The target is a lipoyl-binding domain-containing protein from Flexivirga.

Target sequence: MGRSLYAVPRALTAPHISGEVDPSTTGGITAPFGGVVTFGVAEGDRVQQGDVLATIEAMKLEAALTAPRSGRIRRLAVADLATVEGGDILLEIE

Starting binder: SMYEEEVKSMFLKLVDEAKGAPGFEAMKADFQSLWAKVKKGEATAEDVKNMRESNDKYIAEVKALRAS

Co-folded model of the target and the binder:
């Protein structure tokens, strides 16, 4: 029985990608690929490892970017709906 | 909020179809302003309708330009 999944929020079904910290920064978390970013957190929020930080979408590809460790969101480096490339810093976690 | 998925979908289409075209950055700025309203629950159906019409028109113009 193949039913459409449009009744299920896309963020709940998106694959999760653990954020990678850019070694040249203090806690900068990078985009895993190019696309449009929307944040699920705000500056000052405390997060635990695995919490969804942002969704990145490009063409038919969507992923939820998750916190690689517990911490606090120090800064959002780009705006909601920013167009980014893989490797771009999206936010900083301290 | 109520319009988040629709506005995001429209913006993804804009990026896919018109990135790099004249006027793209202005359209992006308009989407970012609308998105701020959506996140605060302040966007209206008229806001979304106006963006949809503007987006469709702009994308059609870009496609026509690129085909010539």
């Amino acid at each position: 029985m193949g039913r459409s999944l449009y009744a299920v929020p896309r963020a709940l079904t998106a694959p999760h990608i653990s954020g990678e910290v850019d070694p040249s920064t203090t806690g900068g978390i990078t985009a895993p690929f190019g696309g449009v970013v929307t944040f699920g957190v705000a500056e000052g929020d405390r997060v635990q490892q695995g919490d969804v930080l942002a969704t990145i979408e490009a063409m038919k590809l969507e992923a939820a970017l998750t916190a690689p460790r517990s911490g606090r969101i120090r800064r959002l480096a780009v705006a909601d709906l920013a167009t980014v490339e893989g490797g771009d810093i999206l936010l900083e976690i301290e | 909020s109520m319009y988040e998925e629709e506005v995001k979908s429209m913006f993804l289409k804009l990026v896919d179809e018109a990135k790099g075209a004249p006027g793209f950055e202005a359209m992006k700025a308009d989407f970012q302003s609308l998105w701020a309203k959506v996140k605060k629950g302040e966007a209206t159906a008229e806001d979304v309708k106006n963006m949809r019409e503007s987006n469709d028109k702009y994308i059609a113009e870009v496609k026509a330009l690129r085909a010539s």

All structures and binding outcomes here are computer predictions rather than measurements.

## Candidate 1

The starting binder is the baseline, and its first helix takes two changes: lysine 8 to leucine and leucine 12 to lysine. Lys8 rests on the target's Thr38 and forms a salt bridge with its Glu57, while Leu12 lies against the target's Val36 and Glu57. Predicted binding deteriorates sharply, leaving no reliable pose. The swap probably removes a charge pair while pushing charge against nonpolar Val36.

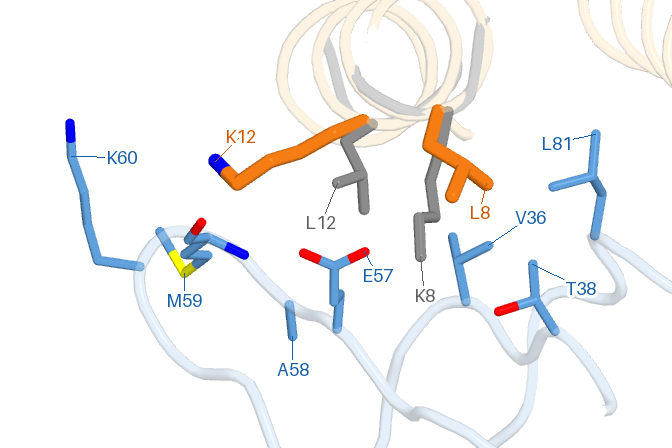
Leu8 and Lys12 overlaid on the baseline pose near the target's Val36, Thr38 and Glu57, with old side chains gray, new ones orange and target residues blue. In every panel, a dashed line is a polar contact in that particular model; a bond that most other predictions lack is treated as absent in the text.

## Candidate 2

The changes are phenylalanine 11 to tyrosine, aspartate 16 to isoleucine and phenylalanine 31 to isoleucine. Phe11 sits against the target's Val36, Leu81 and Thr83; Asp16 grazes its Met59, and Phe31, on the second helix, its Leu81. The predicted effect is strongly unfavorable, with no dependable placement. Tyrosine's hydroxyl may suit this greasy patch poorly.

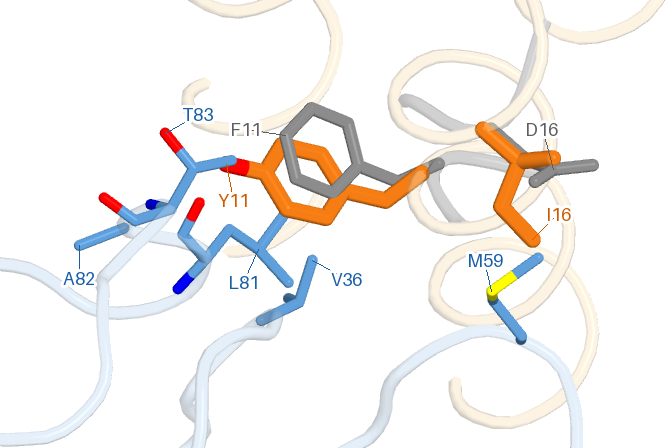
Tyr11 and Ile16 overlaid on the baseline pose near the target's Val36, Met59 and Leu81.

## Candidate 3

This candidate changes lysine 8 to proline, lysine 28 to methionine, phenylalanine 31 to leucine and glutamine 32 to tyrosine. Besides Lys8 and Phe31, it replaces hydrogen-bond donors: Lys28 bonds to the target's Thr83, and Gln32 to its Asp80 backbone. Modelled binding is far worse, and the pose is uncertain. Proline likely disrupts the first helix, compounding the loss of polar partners.

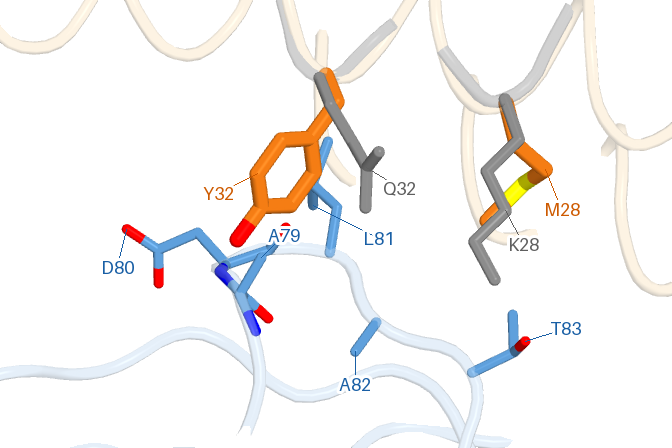
Tyr32 and Met28 overlaid on the baseline pose near the target's Asp80 and Thr83.

## Candidate 4

Phenylalanine 11 changes to leucine and tryptophan 35 to histidine. Trp35 covers the target's Thr38, Asp80 and Leu81 and hydrogen-bonds to that aspartate. Relative to the baseline, predicted binding falls steeply, and no convincing complex forms. Both replacements are smaller, probably leaving the surface around Leu81 underfilled.

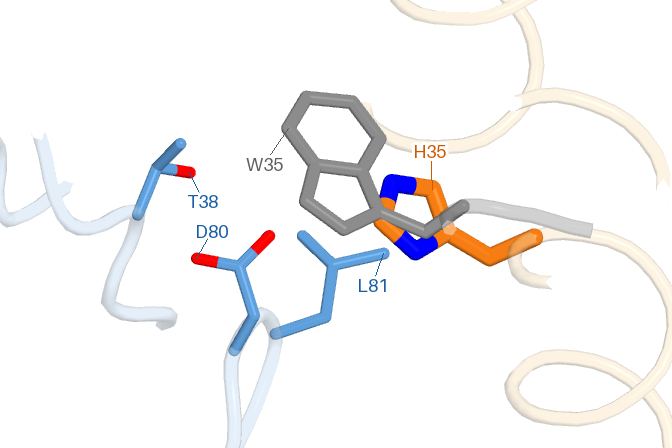
The change to His35 beside the target's Thr38, Asp80 and Leu81.

## Candidate 5

Phenylalanines 11 and 31 change to leucine, tryptophan 35 to tyrosine and lysine 39 to arginine. Lys39 pairs with the target's Asp80 and hydrogen-bonds to its Phe39 backbone. The computed effect is unfavorable. Arg39 keeps the salt bridge but loses the backbone bond, Tyr35 gives up Thr38 and the bond to Asp80, and Leu11 misses Thr83. Gln32 shifts its bond to the target's Leu81 backbone. Similar chemistry seems to preserve the pose with a looser fit.

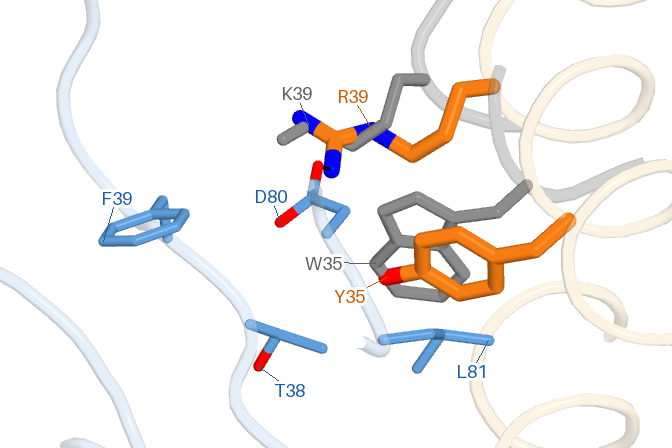
The changes to Tyr35 and Arg39 beside the target's Thr38, Phe39 and Asp80.

## Candidate 6

Here phenylalanine 11 changes to tyrosine, leucine 12 to glycine and lysine 39 to alanine, affecting contacts with the target's Val36 and Asp80. Predicted binding is much worse, without a trustworthy pose. Glycine offers no side chain and destabilizes helices, and alanine cannot form a salt bridge, so several causes are plausible.

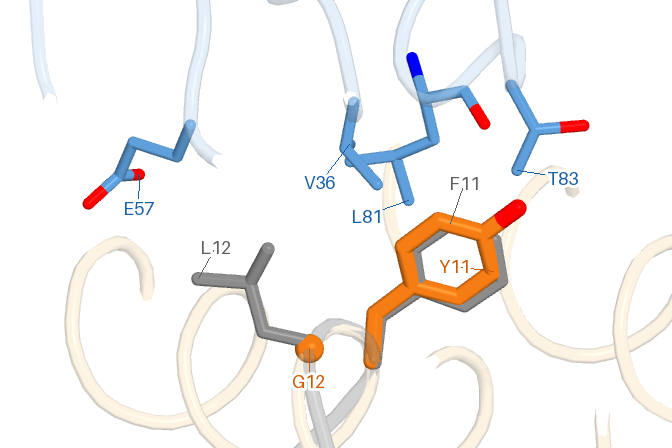
Tyr11 and Gly12 overlaid on the baseline pose near the target's Val36, Glu57 and Leu81.

## Candidate 7

Glutamate 4 changes to lysine and glutamate 5 to methionine. Glu4 has no lasting target contact, and Glu5 only brushes the target's Arg10. Predicted binding improves, making this the new baseline. Neither new residue holds onto the target. Elsewhere, Gln32 settles against the target's Leu81, while Phe11 and Lys28 lose their packing and hydrogen bond, respectively, with its Thr83. These contacts do not explain the gain, though shedding negative charge may help against an acidic target.

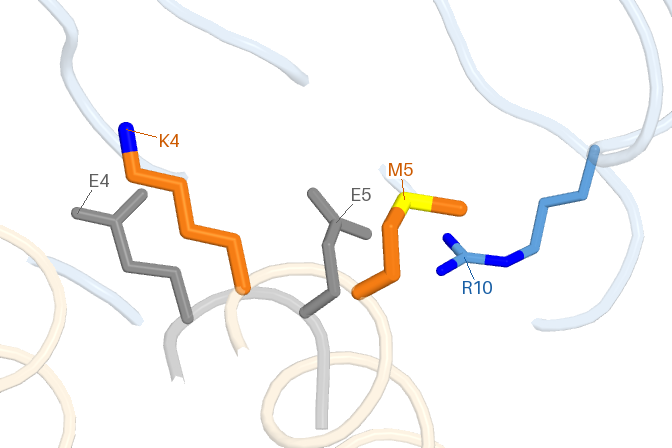
The changes to Met5 and Lys4, with the target's Arg10.

## Candidate 8

The changes are lysine 4 to arginine, phenylalanine 31 to leucine, tryptophan 35 to methionine and lysine 49, on the third helix, to arginine. Of these, only Trp35 engages the target substantially, at Thr38, Asp80 and Leu81. The predicted effect is highly unfavorable, and docking becomes unreliable. Flexible methionine probably cannot replace tryptophan's broad, flat ring.

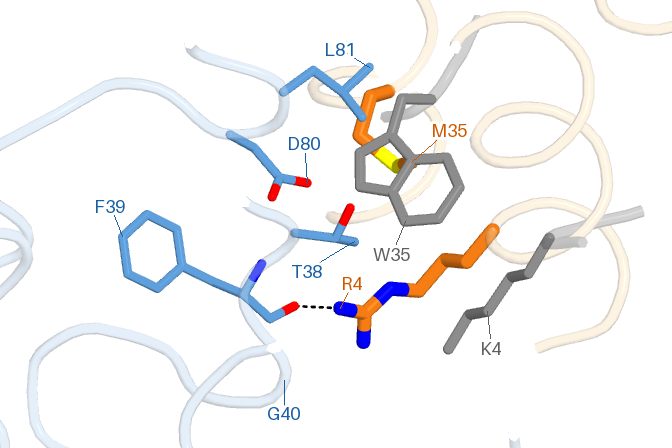
The changes to Met35 and Arg4, with the target's Thr38, Asp80 and Leu81.

## Candidate 9

Methionine 5 changes to isoleucine, lysine 13 to glutamate and phenylalanine 31 to leucine. Only Phe31 reaches the target, and just lightly, at Leu81. Modelled binding is far worse, with no settled pose. Direct contacts offer little explanation; Phe31 may support the binder's fold, or the added negative charge may repel the target.

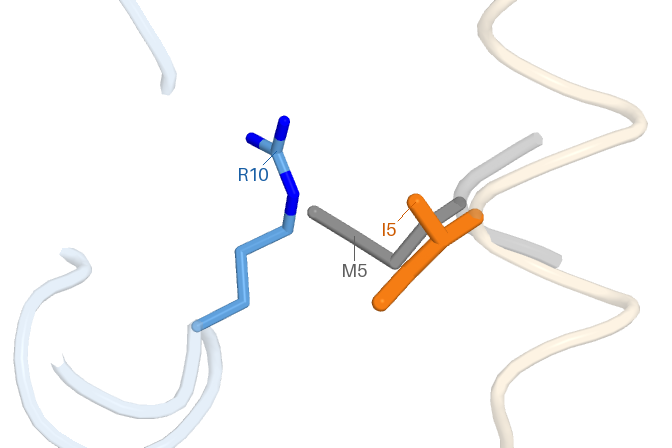
The change to Ile5, with the target's Arg10.

## Candidate 10

Methionine 5 changes to aspartate and phenylalanine 11 to methionine. Met5 has no stable partner on the target, while Phe11 spans its Val36 and Leu81. Against the baseline, predicted binding deteriorates. Asp5 stays unengaged, Met11 keeps only Val36, and Gln32 also slips off Leu81. A ring seems to bridge this patch better, although the added charge could contribute.

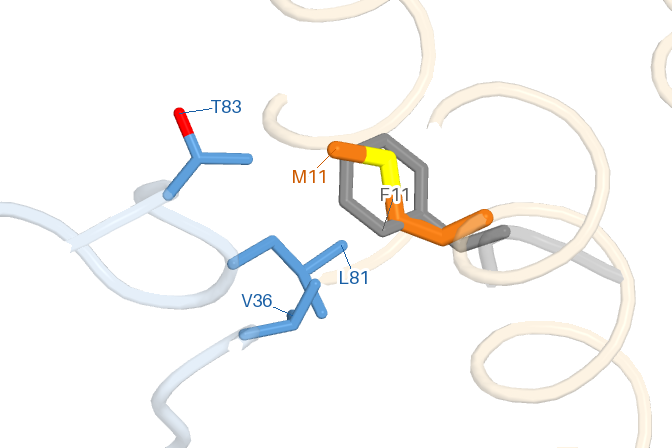
The change to Met11 beside the target's Val36, Leu81 and Thr83.

## Candidate 11

This candidate changes methionine 5 to tyrosine and lysine 39, partner of the target's Asp80 and Phe39, to valine. The computed effect is strongly unfavorable. Tyr5 leans on the target's Arg10, and the binder's Phe11, Val15 and Lys28 engage Thr83, but Val39 reaches nothing and Gln32 no longer rests on Leu81. The new contacts apparently cannot repay the loss of lysine's reach and charge.

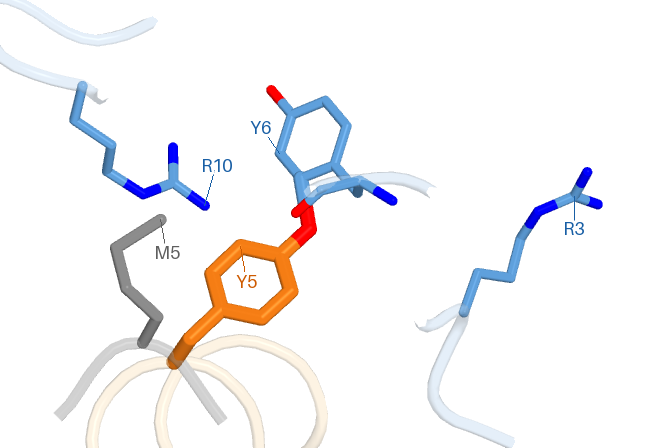
The change to Tyr5 near the target's Arg3, Tyr6 and Arg10.

## Candidate 12

Leucine 12 changes to asparagine, aspartate 16 to lysine, and both lysine 19 and phenylalanine 31 to tyrosine. In this baseline Leu12 contacts the target's Val36, Glu57 and Ala58, and Asp16 its Met59; Lys19, in a loop, skims its Thr83, and Phe31 its Leu81. Predicted binding is much worse, with no credible pose. Small, polar asparagine likely covers Val36 poorly.

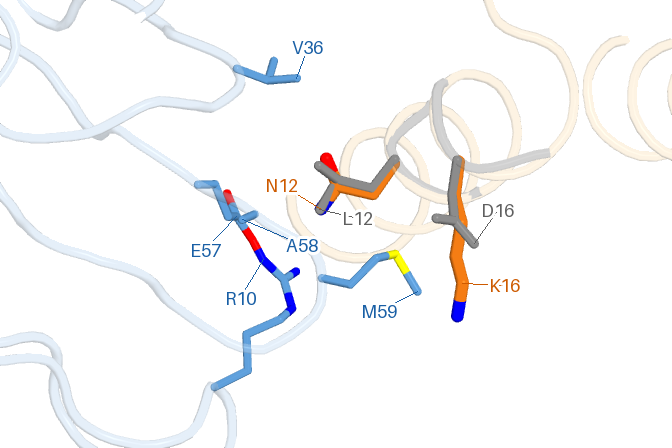
Asn12 and Lys16 overlaid on the baseline pose near the target's Val36, Glu57 and Met59.

## Candidate 13

On the second helix, alanine 26 changes to glutamate, methionine 27 to glutamine and lysine 28 to arginine. Only Lys28 meets the target, glancing off Leu81, Ala82 and Thr83. Predicted binding improves, and this becomes the baseline. Arg28 hydrogen-bonds to the target's Leu81 backbone and Thr83, while Glu26 and Gln27 stay clear. Arginine's forked tip plausibly bridges these sites, though it is not tested alone.

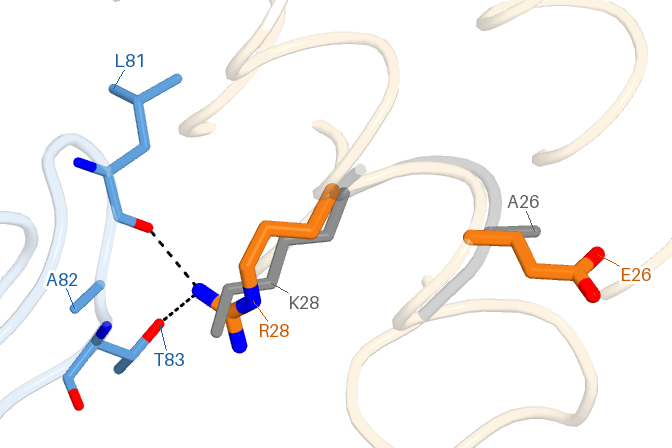
The changes to Arg28 and Glu26, with the target's Leu81, Ala82 and Thr83.

## Candidate 14

The changes are lysine 8 to glutamine, aspartate 16 to glutamate and phenylalanine 31 to leucine. Lys8 pairs with the target's Glu57; Asp16 and Phe31 make only marginal contact. The predicted effect is severely unfavorable, leaving the pose unresolved. Neutral glutamine cannot keep the salt bridge, but Leu31, recurring in losing candidates, is also suspect.

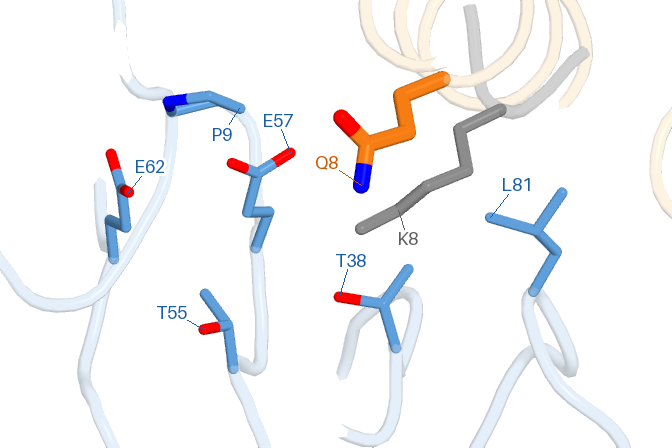
The change to Gln8 near the target's Thr38, Glu57 and Glu62.

## Candidate 15

Lysine 8 changes to isoleucine, phenylalanine 24 to tyrosine and arginine 28 to alanine. Lys8 and Arg28 hold the target's Glu57 and its Leu81 and Thr83, respectively, while Phe24 stays off the interface. Modelled binding is far worse, with no clear placement. Removing polar anchors from both contacting helices is the likely cause.

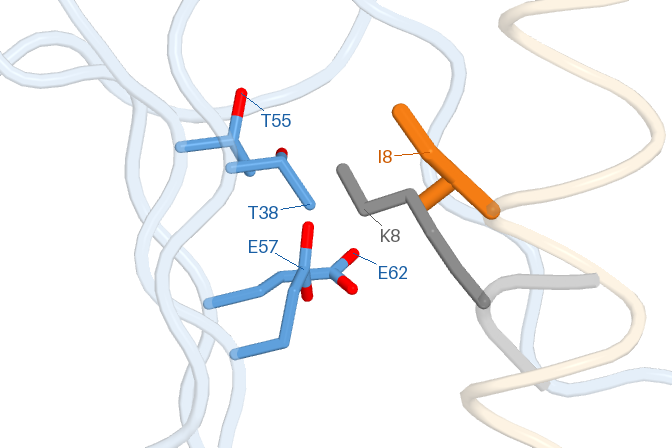
The change to Ile8 near the target's Thr38, Thr55 and Glu57.

## Candidate 16

Leucine 12 changes to tyrosine, lysine 19 to proline, alanine 29 to serine and aspartate 56 to glutamate. Only Leu12 steadily touches the target, at Val36 and Glu57. Predicted binding improves, and all these changes enter the baseline. Tyr12 keeps that packing and adds a hydrogen bond to the target's Glu62, while Lys8 trades its Glu57 salt bridge for a bond to the target's Thr55. The other new residues stay unengaged, making tyrosine's ring and hydroxyl the likeliest explanation.

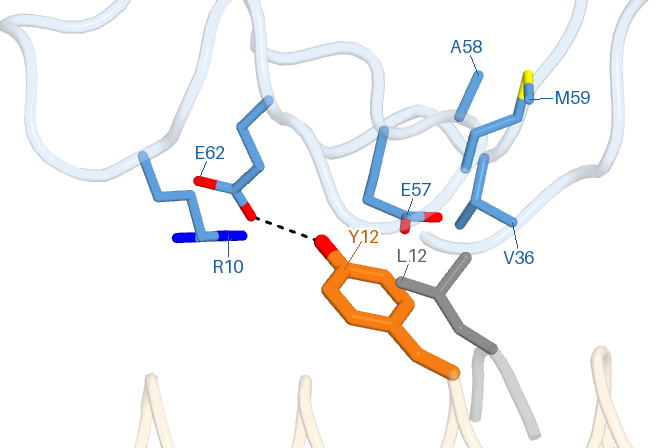
The change to Tyr12 beside the target's Val36, Glu57 and Glu62.

## Candidate 17

Phenylalanine 11 and tyrosine 12 change to leucine, and arginine 28 to isoleucine. The old residues together engage the target's Val36, Glu57, Glu62, Leu81 and Thr83. The computed effect is strongly unfavorable, with no believable pose. These aliphatic side chains cannot hydrogen-bond and probably cover less surface.

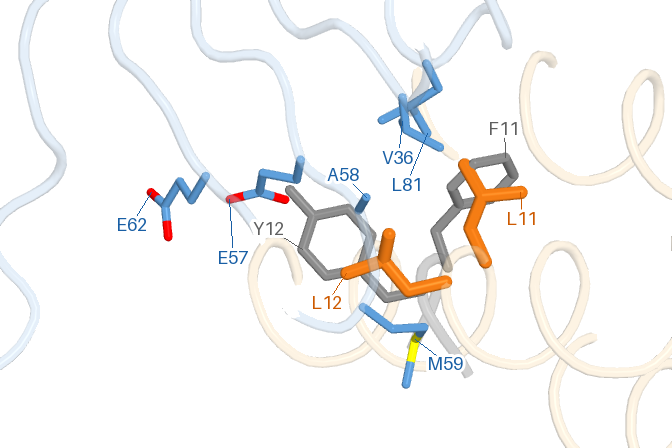
The changes to Leu12 and Leu11 near the target's Val36, Glu62 and Leu81.

## What the target wants

Candidate 16, which also carries the changes from candidates 7 and 13, is the best design, predicted to bind far better than the start.

Final binder: SMYKMEVKSMFYKLVDEAPGAPGFEEQRSDFQSLWAKVKKGEATAEDVKNMRESNEKYIAEVKALRAS

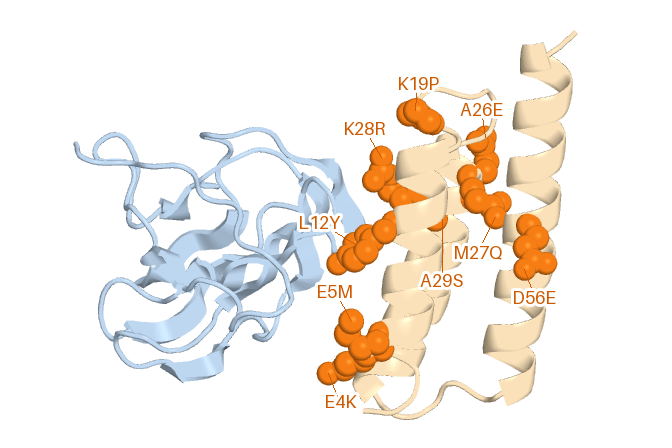
The final complex, with the target pale blue, the binder pale orange and side chains that differ from the start as orange spheres.

The predictions favor aromatic rings over the target's exposed strands: Phe11 on Val36 and Leu81, Tyr12 on Val36 and Glu57 with its hydroxyl reaching Glu62, and Trp35 across Thr38, Asp80 and Leu81.

Around these, they favor long hydrogen-bond donors, mostly positively charged. In the final model, Lys8 bonds to the target's Thr38 and Thr55 and pairs with its Glu62. Arg28 holds the target's Leu81 backbone and Thr83, Gln32 its Asp80 backbone, and Lys39 its Phe39 backbone and Asp80 side chain.

The predictions argue against replacing Phe11 or Trp35, putting glycine, asparagine or lysine at position 12, or removing the charge at 8, 28 or 39. Phe31 also seems worth keeping despite its faint contact. Because changes always come in groups, each preference remains an inference.